Side-chain replacements in a minibinder against a bacterial HEPN domain-containing protein

Target sequence: MDDNDFYLNVAYALSACQIIEQELKLYITEALELARKCIGKKLPFKLSGDDYADASLERLIEGFRKLSDNDILVKDLRKFKEERNFLSHKGITHCLDYEGELFQSTAIEFQARLDAIQAEAIRLRNELHEESNKFRGILYFGDFPD

Starting binder sequence: SKLEKVIEQFEEDLKSNDKEAKKYLKQAKEENASEEKVETIKRHQKRRLKLIILQFKIRLSPFQ

This is the structural model for those sequences.
């Protein structure tokens, strides 16, 4: 296996977390926009997606949990976070011997895990978008108080 | 190939985003929705487009 391909795939798996973070931020932004519209002038409501601009993945998932009833997706997002944490801290060194060379059999097995992380990021992105679709019609065309 | 799959996903994402926006803009016309509602739909379409492009760039870079 080409070492450059392995390291590039590690980089892509790490970058996949940013895609999930951005999708979570978008969901939270739109959910809070809806909540604000539902409250109207009855109560000052200053929560927005801006409060999550620098949020960790953990904080983003917790924000999503508070704004969704999709417990399965929350569980999947938490599992994805654990994979991101493993990749960030131990992923490359997991595949290296004491001299810094790739264990080829370990690297080949880990390549399947890297591919799974990237595929999971796409799936989760799509599911997060579909979650927001559940309320987008109401967000645009709902009958909201003044 | 991996490159072909990256390009196909990007094209599908672009088509899906356009289709979703057109659906809501058509509904806005049918309901005589306010200018604010129409502008919100367009703003959300643009925001989604930025995410689609970002994902495409991330997935495309190993082929450059």
């Amino acid at each position: 296996m080409d070492d450059n391909d392995f390291y590039l795939n590690v980089a892509y798996a790490l970058s996949a977390c940013q895609i999930i973070e951005q999708e979570l931020k978008l969901y939270i932004t739109e959910a809070l926009e809806l909540a604000r519209k539902c409250i109207g002038k009855k109560l000052p409501f200053k929560l927005s997606g801006d409060d999550y601009a620098d949020a960790s993945l953990e904080r983003l998932i917790e924000g999503f949990r508070k704004l969704s009833d999709n417990d399965i997706l929350v569980k999947d997002l938490r599992k994805f976070k654990e994979e991101r944490n493993f990749l960030s801290h131990k992923g490359i060194t997991h595949c290296l011997d004491y001299e810094g060379e790739l264990f080829q059999s370990t690297a080949i097995e880990f390549q399947a895990r890297l591919d799974a992380i990237q595929a999971e990021a796409i799936r989760l992105r799509n599911e997060l978008h579909e979650e927001s679709n559940k309320f987008r019609g109401i967000l645009y065309f709902g009958d909201f108080p003044d | 190939s991996k490159l072909e799959k990256v390009i196909e996903q990007f094209e599908e994402d672009l088509k899906s985003n356009d289709k979703e926006a057109k659906k809501y803009l058509k509904q806005a016309k049918e309901e005589n929705a306010s200018e604010e509602k129409v502008e919100t739909i367009k703003r959300h379409q643009k925001r989604r487009l930025k995410l689609i492009i970002l994902q495409f760039k991330i997935r495309l870079s190993p082929f450059q």

All structures and binding outcomes here are computational predictions, and none has been measured.

With Y24W+L51A, the modelled interaction gets much weaker, and the starting design remains the current lead. Y24, on the binder's first helix, lies against target R136, Y140 and F141, while L51, on the second, meets target Q22 and L26. One side chain grows and the other shrinks, but without a reliable pose neither can be singled out.

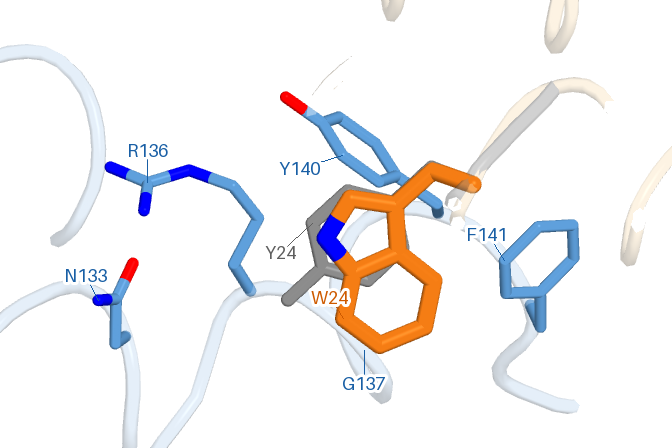
Y24W overlaid on the earlier pose near target R136, Y140 and F141, with the old side chain gray, the new one orange and target residues blue. The close-ups each come from a single predicted structure, whose polar contacts are dashed; the text counts only contacts that most of the models share.

E20Y+I58M underperforms badly in silico and cannot be placed with confidence. In the lead, E20 hydrogen-bonds to target H129, and I58 rests on target S15 and I19. A bulky ring may suit the polar site poorly, or flexible methionine may fit less snugly than isoleucine.

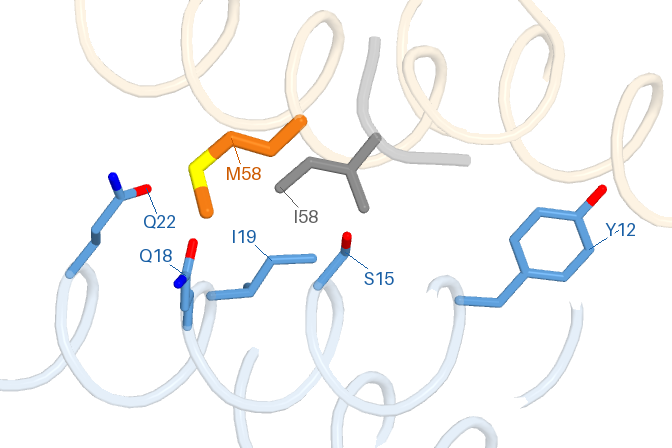
I58M beside target S15, Q18 and I19.

E31L+R43L leaves the modelled interaction about the same and is not kept. Leucine turns a glancing contact at binder position 31 into packing against target F141, while position 43 gives up its faint contact with target E33. Nearby, binder Y24 leaves target R136 and F141 and hydrogen-bonds to N133, so gains and losses may cancel.

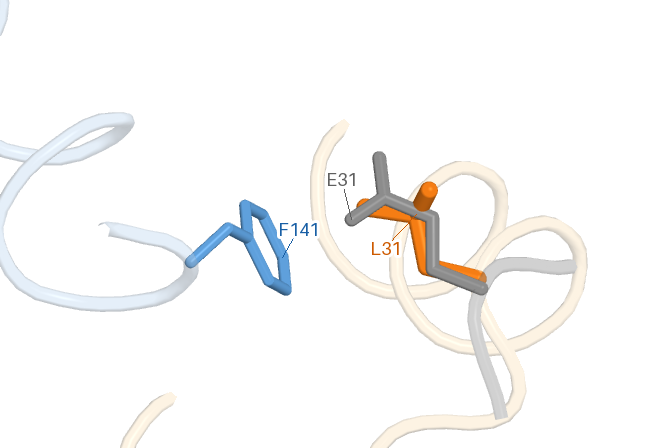
E31L next to target F141.

E20K+R48V makes the modelled interaction far weaker, with no dependable pose. In the lead, binder R48 forms a salt bridge with target E23 and leans on H129, and valine has neither the charge nor the reach for this. Lysine at position 20 also puts positive charge near target R136, so either replacement could be responsible.

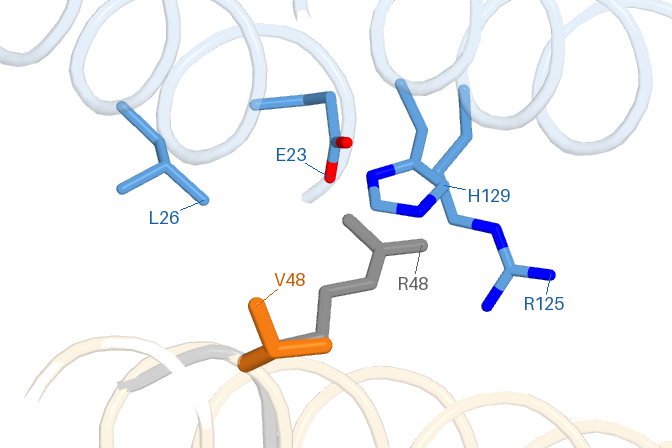
R48V overlaid on the earlier pose, with target E23, L26, R125 and H129.

A33F+H44R+L51F also falls far behind in silico, and its placement is uncertain. Binder A33 is a loop residue with no regular target contact, but H44 hydrogen-bonds to target E33 and Y140, and L51 lies against target Q22 and L26. Enlarging both helix residues may crowd the interface.

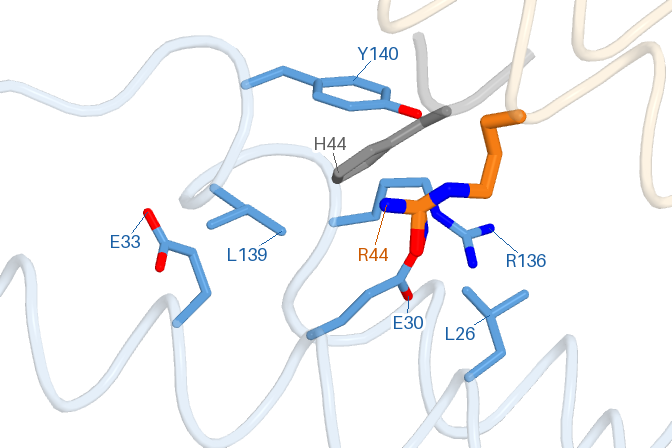
H44R among target E30, E33, R136 and Y140.

For E20S+P62V, the modelled interaction gets weaker. Valine, near the binder's C-terminus, keeps proline's contact with target Y12 and adds L8. Serine, however, loses the hydrogen bond to target H129 and only grazes R136. Binder R48 also switches from target E23 to E30, which R47 releases. These polar changes may outweigh the added packing.

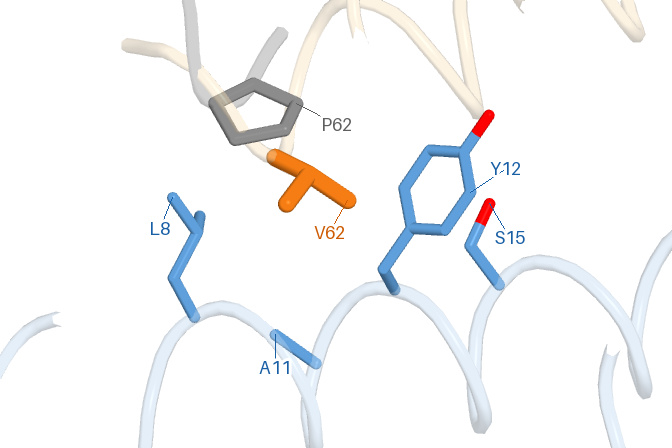
P62V near target L8 and Y12, with the old binder overlaid on the new pose.

D13E+E20S+Q27L underperforms by a wide margin in silico and yields no trustworthy pose. It alters the first helix where D13 pairs with target R125, E20 bonds to target H129 and Q27 lies on target F141. Even D13E, which preserves charge, could upset a salt bridge by adding length, though its effect is not isolated.

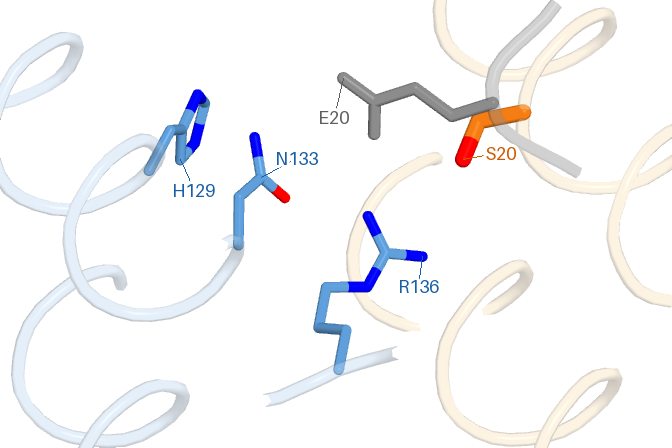
E20S near target H129, N133 and R136.

With K2L+H44V, the modelled interaction gets stronger, and this design becomes the current lead. Lysine at the start of the binder only brushed target N9, whereas leucine packs against target Y12, joined by binder V6. Valine at position 44 gives up histidine's hydrogen bonds but stays against target Y140, and binder E20 gains a salt bridge to target R136. Nonpolar contact with the target's tyrosines plausibly helps, although the two replacements share the credit.

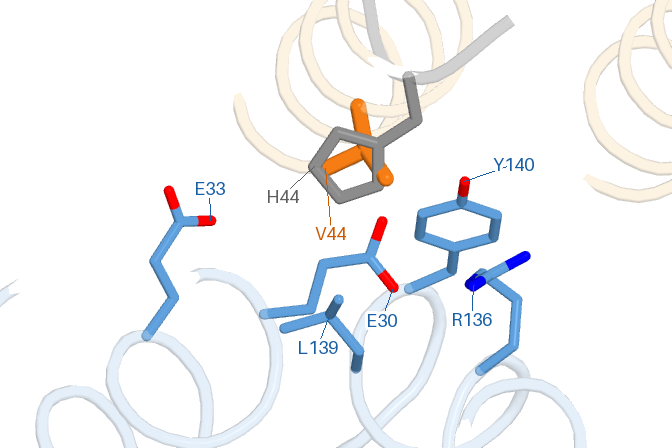
H44V with target E30, E33 and Y140.

K37Q+R59Q+P62L outperforms that design in silico and takes over as the current lead. Binder R59 had hydrogen-bonded to target Y12 and touched I19 and I122. The shorter glutamine lies against Y12 and I19 and bonds to S15. L62 covers target A11 and Y12, much as proline did, while Q37 loosens lysine's contact with target F141. Neutral side chains may suit these largely uncharged patches better.

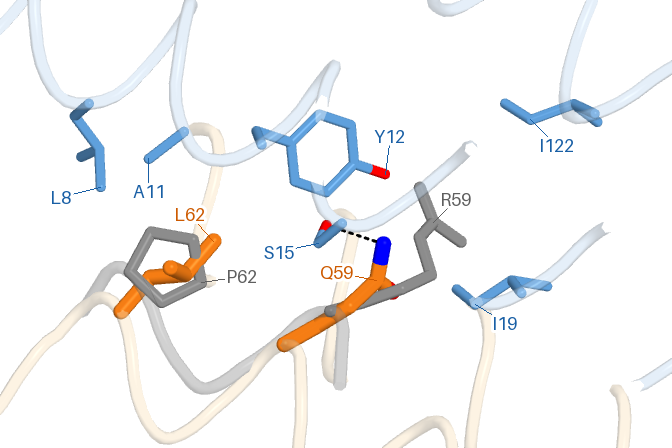
R59Q and P62L near target A11, Y12, S15 and I19.

Q9Y+E31D makes no appreciable difference in silico and is set aside. On the binder's first helix, Q9 only skimmed target R125, and tyrosine now reaches I122. The shorter D31 loses a marginal contact with target F141. Both positions seem peripheral, so an added contact here need not help.

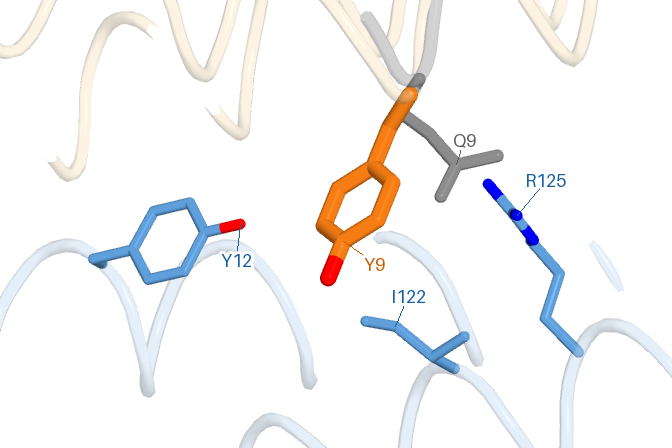
Q9Y with target Y12, I122 and R125.

The modelled interaction gets much weaker with L2R+T40L. Arginine hydrogen-bonds to target N9 and still touches Y12, but leucine's contact with L8 goes, as does binder V6's with Y12. On the second helix, L40 adds packing against target L139 but cannot make threonine's hydrogen bond to target K37. A nonpolar patch thus receives a charge while a polar partner loses a hydroxyl, and either could be costly.

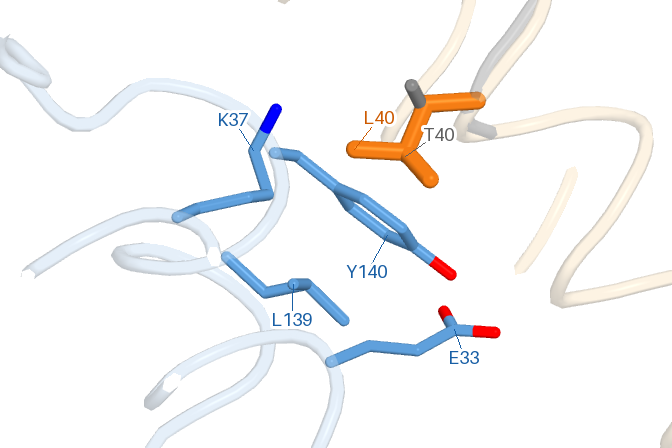
T40L beside target K37, L139 and Y140.

V6I+E20R+T40K does far worse than the current lead in silico, with no convincing pose. Isoleucine adds bulk where V6 meets target Y12. More suspect are the charges: R20 replaces the acidic partner of target R136, and K40 replaces the hydrogen-bond partner of target K37, so both could be repelled.

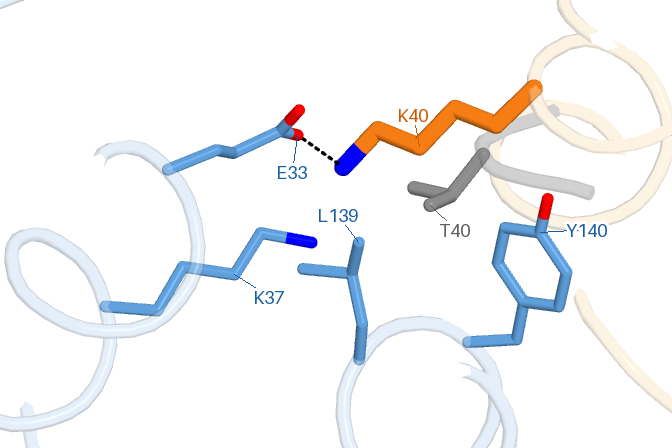
T40K near target E33, K37 and Y140.

R48I+F63L weakens the modelled interaction. Binder R48 paired with target E23 while lying along L26 and H129, whereas isoleucine makes only fleeting contacts and no salt bridge. At the binder's tail, L63 loses phenylalanine's contact with target L8. Both replacements appear too short to do their predecessors' jobs.

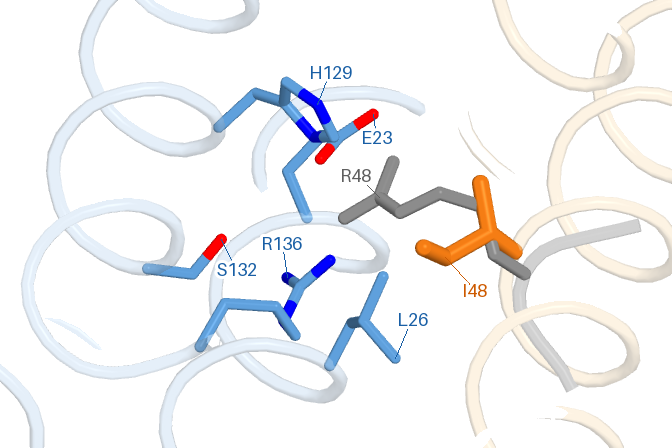
R48I with target E23, L26, H129 and R136.

Q55N+Q59A+L62M likewise underperforms in silico. Along the binder's second helix, N55 preserves the contact with target I19 and the hydrogen bond to E23. A59 loses the bond to target S15 and the packing on Y12 and I19, and M62 shifts from Y12 toward S15, keeping A11. Reduced coverage of target Y12 is a plausible cause.

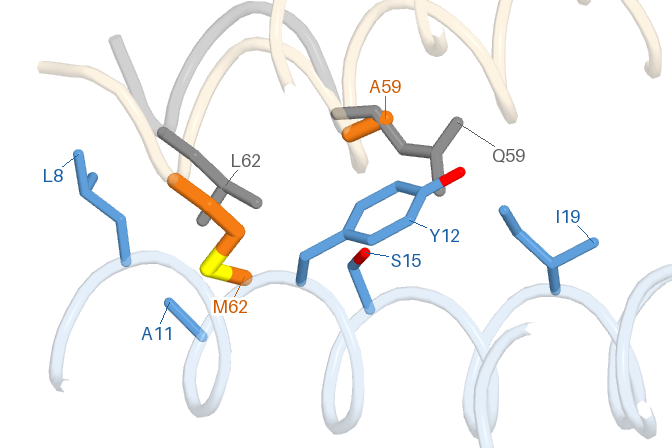
L62M and Q59A near target A11, Y12, S15 and I19.

Q9K+V44F+L54Y gives a weaker modelled interaction. F44 extends valine's contacts with target E30 and Y140 to E33 and L139, and Y54 rests on target Q22 as leucine did. K9, previously a glutamine with little contact, brings positive charge close to target R125. That repulsion, or a large ring beside the target's glutamates, may offset the wider packing.

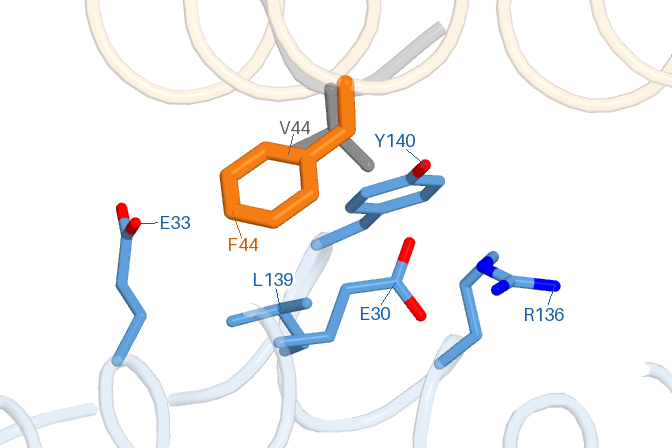
V44F among target E30, E33, L139 and Y140.

Q37G+Q55R also trails the current lead in silico. R55 keeps the contact with target I19 and converts glutamine's hydrogen bond to E23 into a salt bridge. However, it approaches target R125, and binder R48 moves from E23 to E30, suggesting that the binder's arginines compete. Glycine removes a lightly engaged side chain near target Y140 and may also loosen the second helix.

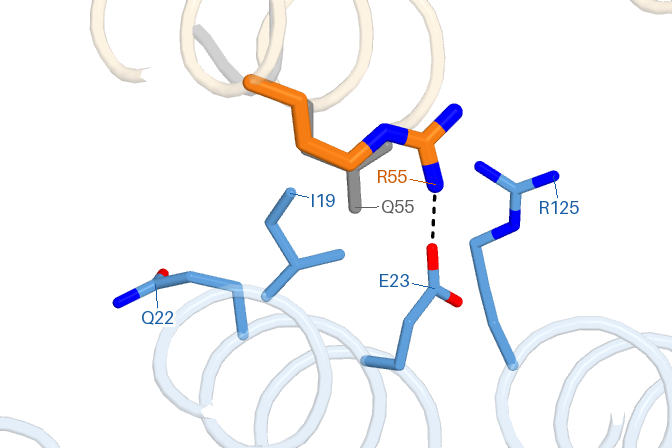
Q55R with target I19, E23 and R125.

Under E31A+I41M+R48P, the modelled interaction gets far weaker and no pose is reliable. Binder E31 hardly touched the target, but I41 sat against target Y140 and F141. Proline is the likeliest problem, since it removes R48's salt bridge to target E23 and tends to kink a helix.

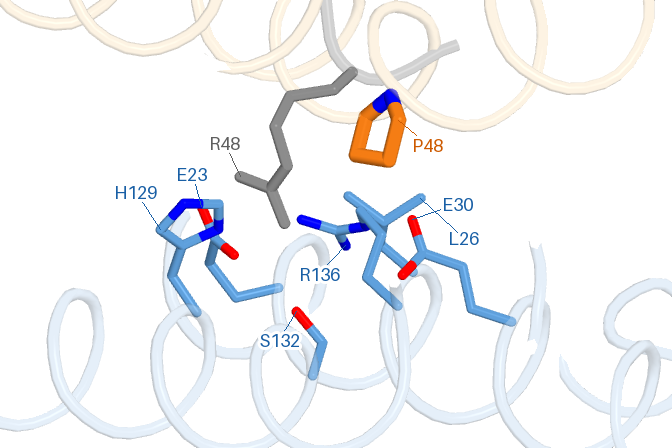
R48P overlaid on the earlier pose, near target E23, L26 and H129.

Y24V+A28Y+R43H underperforms heavily in silico. V24 keeps target Y140 but no longer reaches R136, and Y28 only grazes target F141, where alanine sat closely. H43 loses arginine's salt bridge to target E33, and binder T40 and Q45 both let go of target Y140. Moving the ring along the first helix seems to spoil the fit around these aromatic residues.

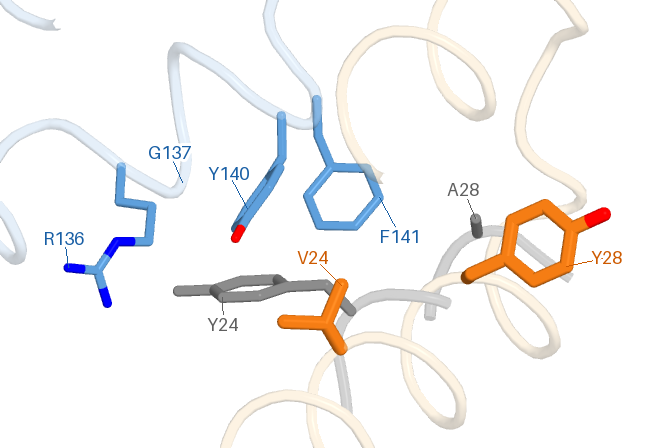
Y24V and A28Y near target R136, Y140 and F141.

With L51A+L54Y, the modelled interaction gets much stronger, making this the current lead. Alanine largely withdraws from target Q22 and L26, while Y54 takes over leucine's contact with Q22. Binder R48 leaves target H129 and gains a salt bridge to E30 and a hydrogen bond to S132. Binder Q55 bonds to the backbone of target S15, though E20 loses its pairing with target R136. The smaller residue may make room for the tyrosine and let the helix settle. Each replacement appeared earlier in a losing design with other partners, so context evidently matters.

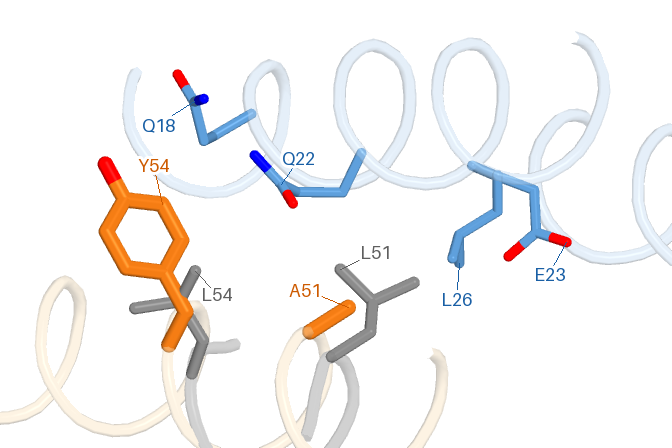
L51A and L54Y beside target Q18, Q22 and L26.

That design is the best overall, with a confidently predicted interface and a far stronger modelled interaction than the start. It carries K2L+K37Q+H44V+L51A+L54Y+R59Q+P62L.

Final binder sequence: SLLEKVIEQFEEDLKSNDKEAKKYLKQAKEENASEEQVETIKRVQKRRLKAIIYQFKIQLSLFQ

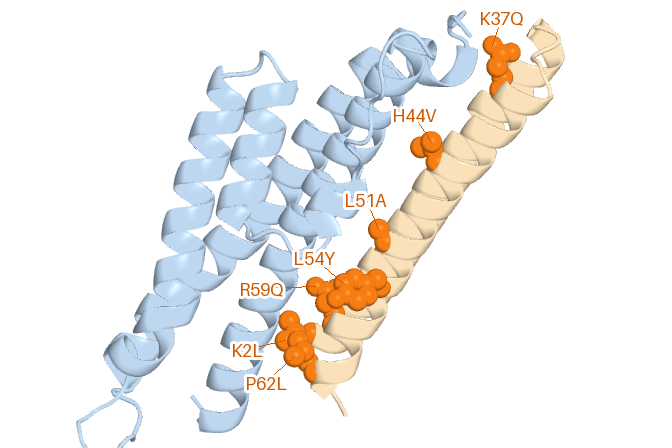
The final complex, with the target pale blue, the binder pale orange and side chains that differ from the start as orange spheres.

The predictions favor nonpolar cover at both ends of the site. Binder L2, V6, L62 and F63 gather around target L8, A11 and Y12, with neutral Q55 and Q59 bonding to S15 nearby. At the other end, target Y140 and F141 are met by binder Y24, Q27, a small A28, I41 and a compact V44, with polar T40 and Q45 hydrogen-bonding to target K37 and Y140 respectively.

Between these patches, the models favor matched charges: binder D13 at target R125, E20 near target H129 and R136, and long basic side chains at 43, 47 and 48 facing target E23, E30 and E33. They also favor a small residue at binder position 51 together with tyrosine at 54, opposite target Q22 and L26.

Since replacements always came in groups, the cautions are tentative. The predictions argue against shortening binder R48, replacing E20, enlarging positions 28 or 44, and putting positive charge at binder positions 2, 9, 40 or 55.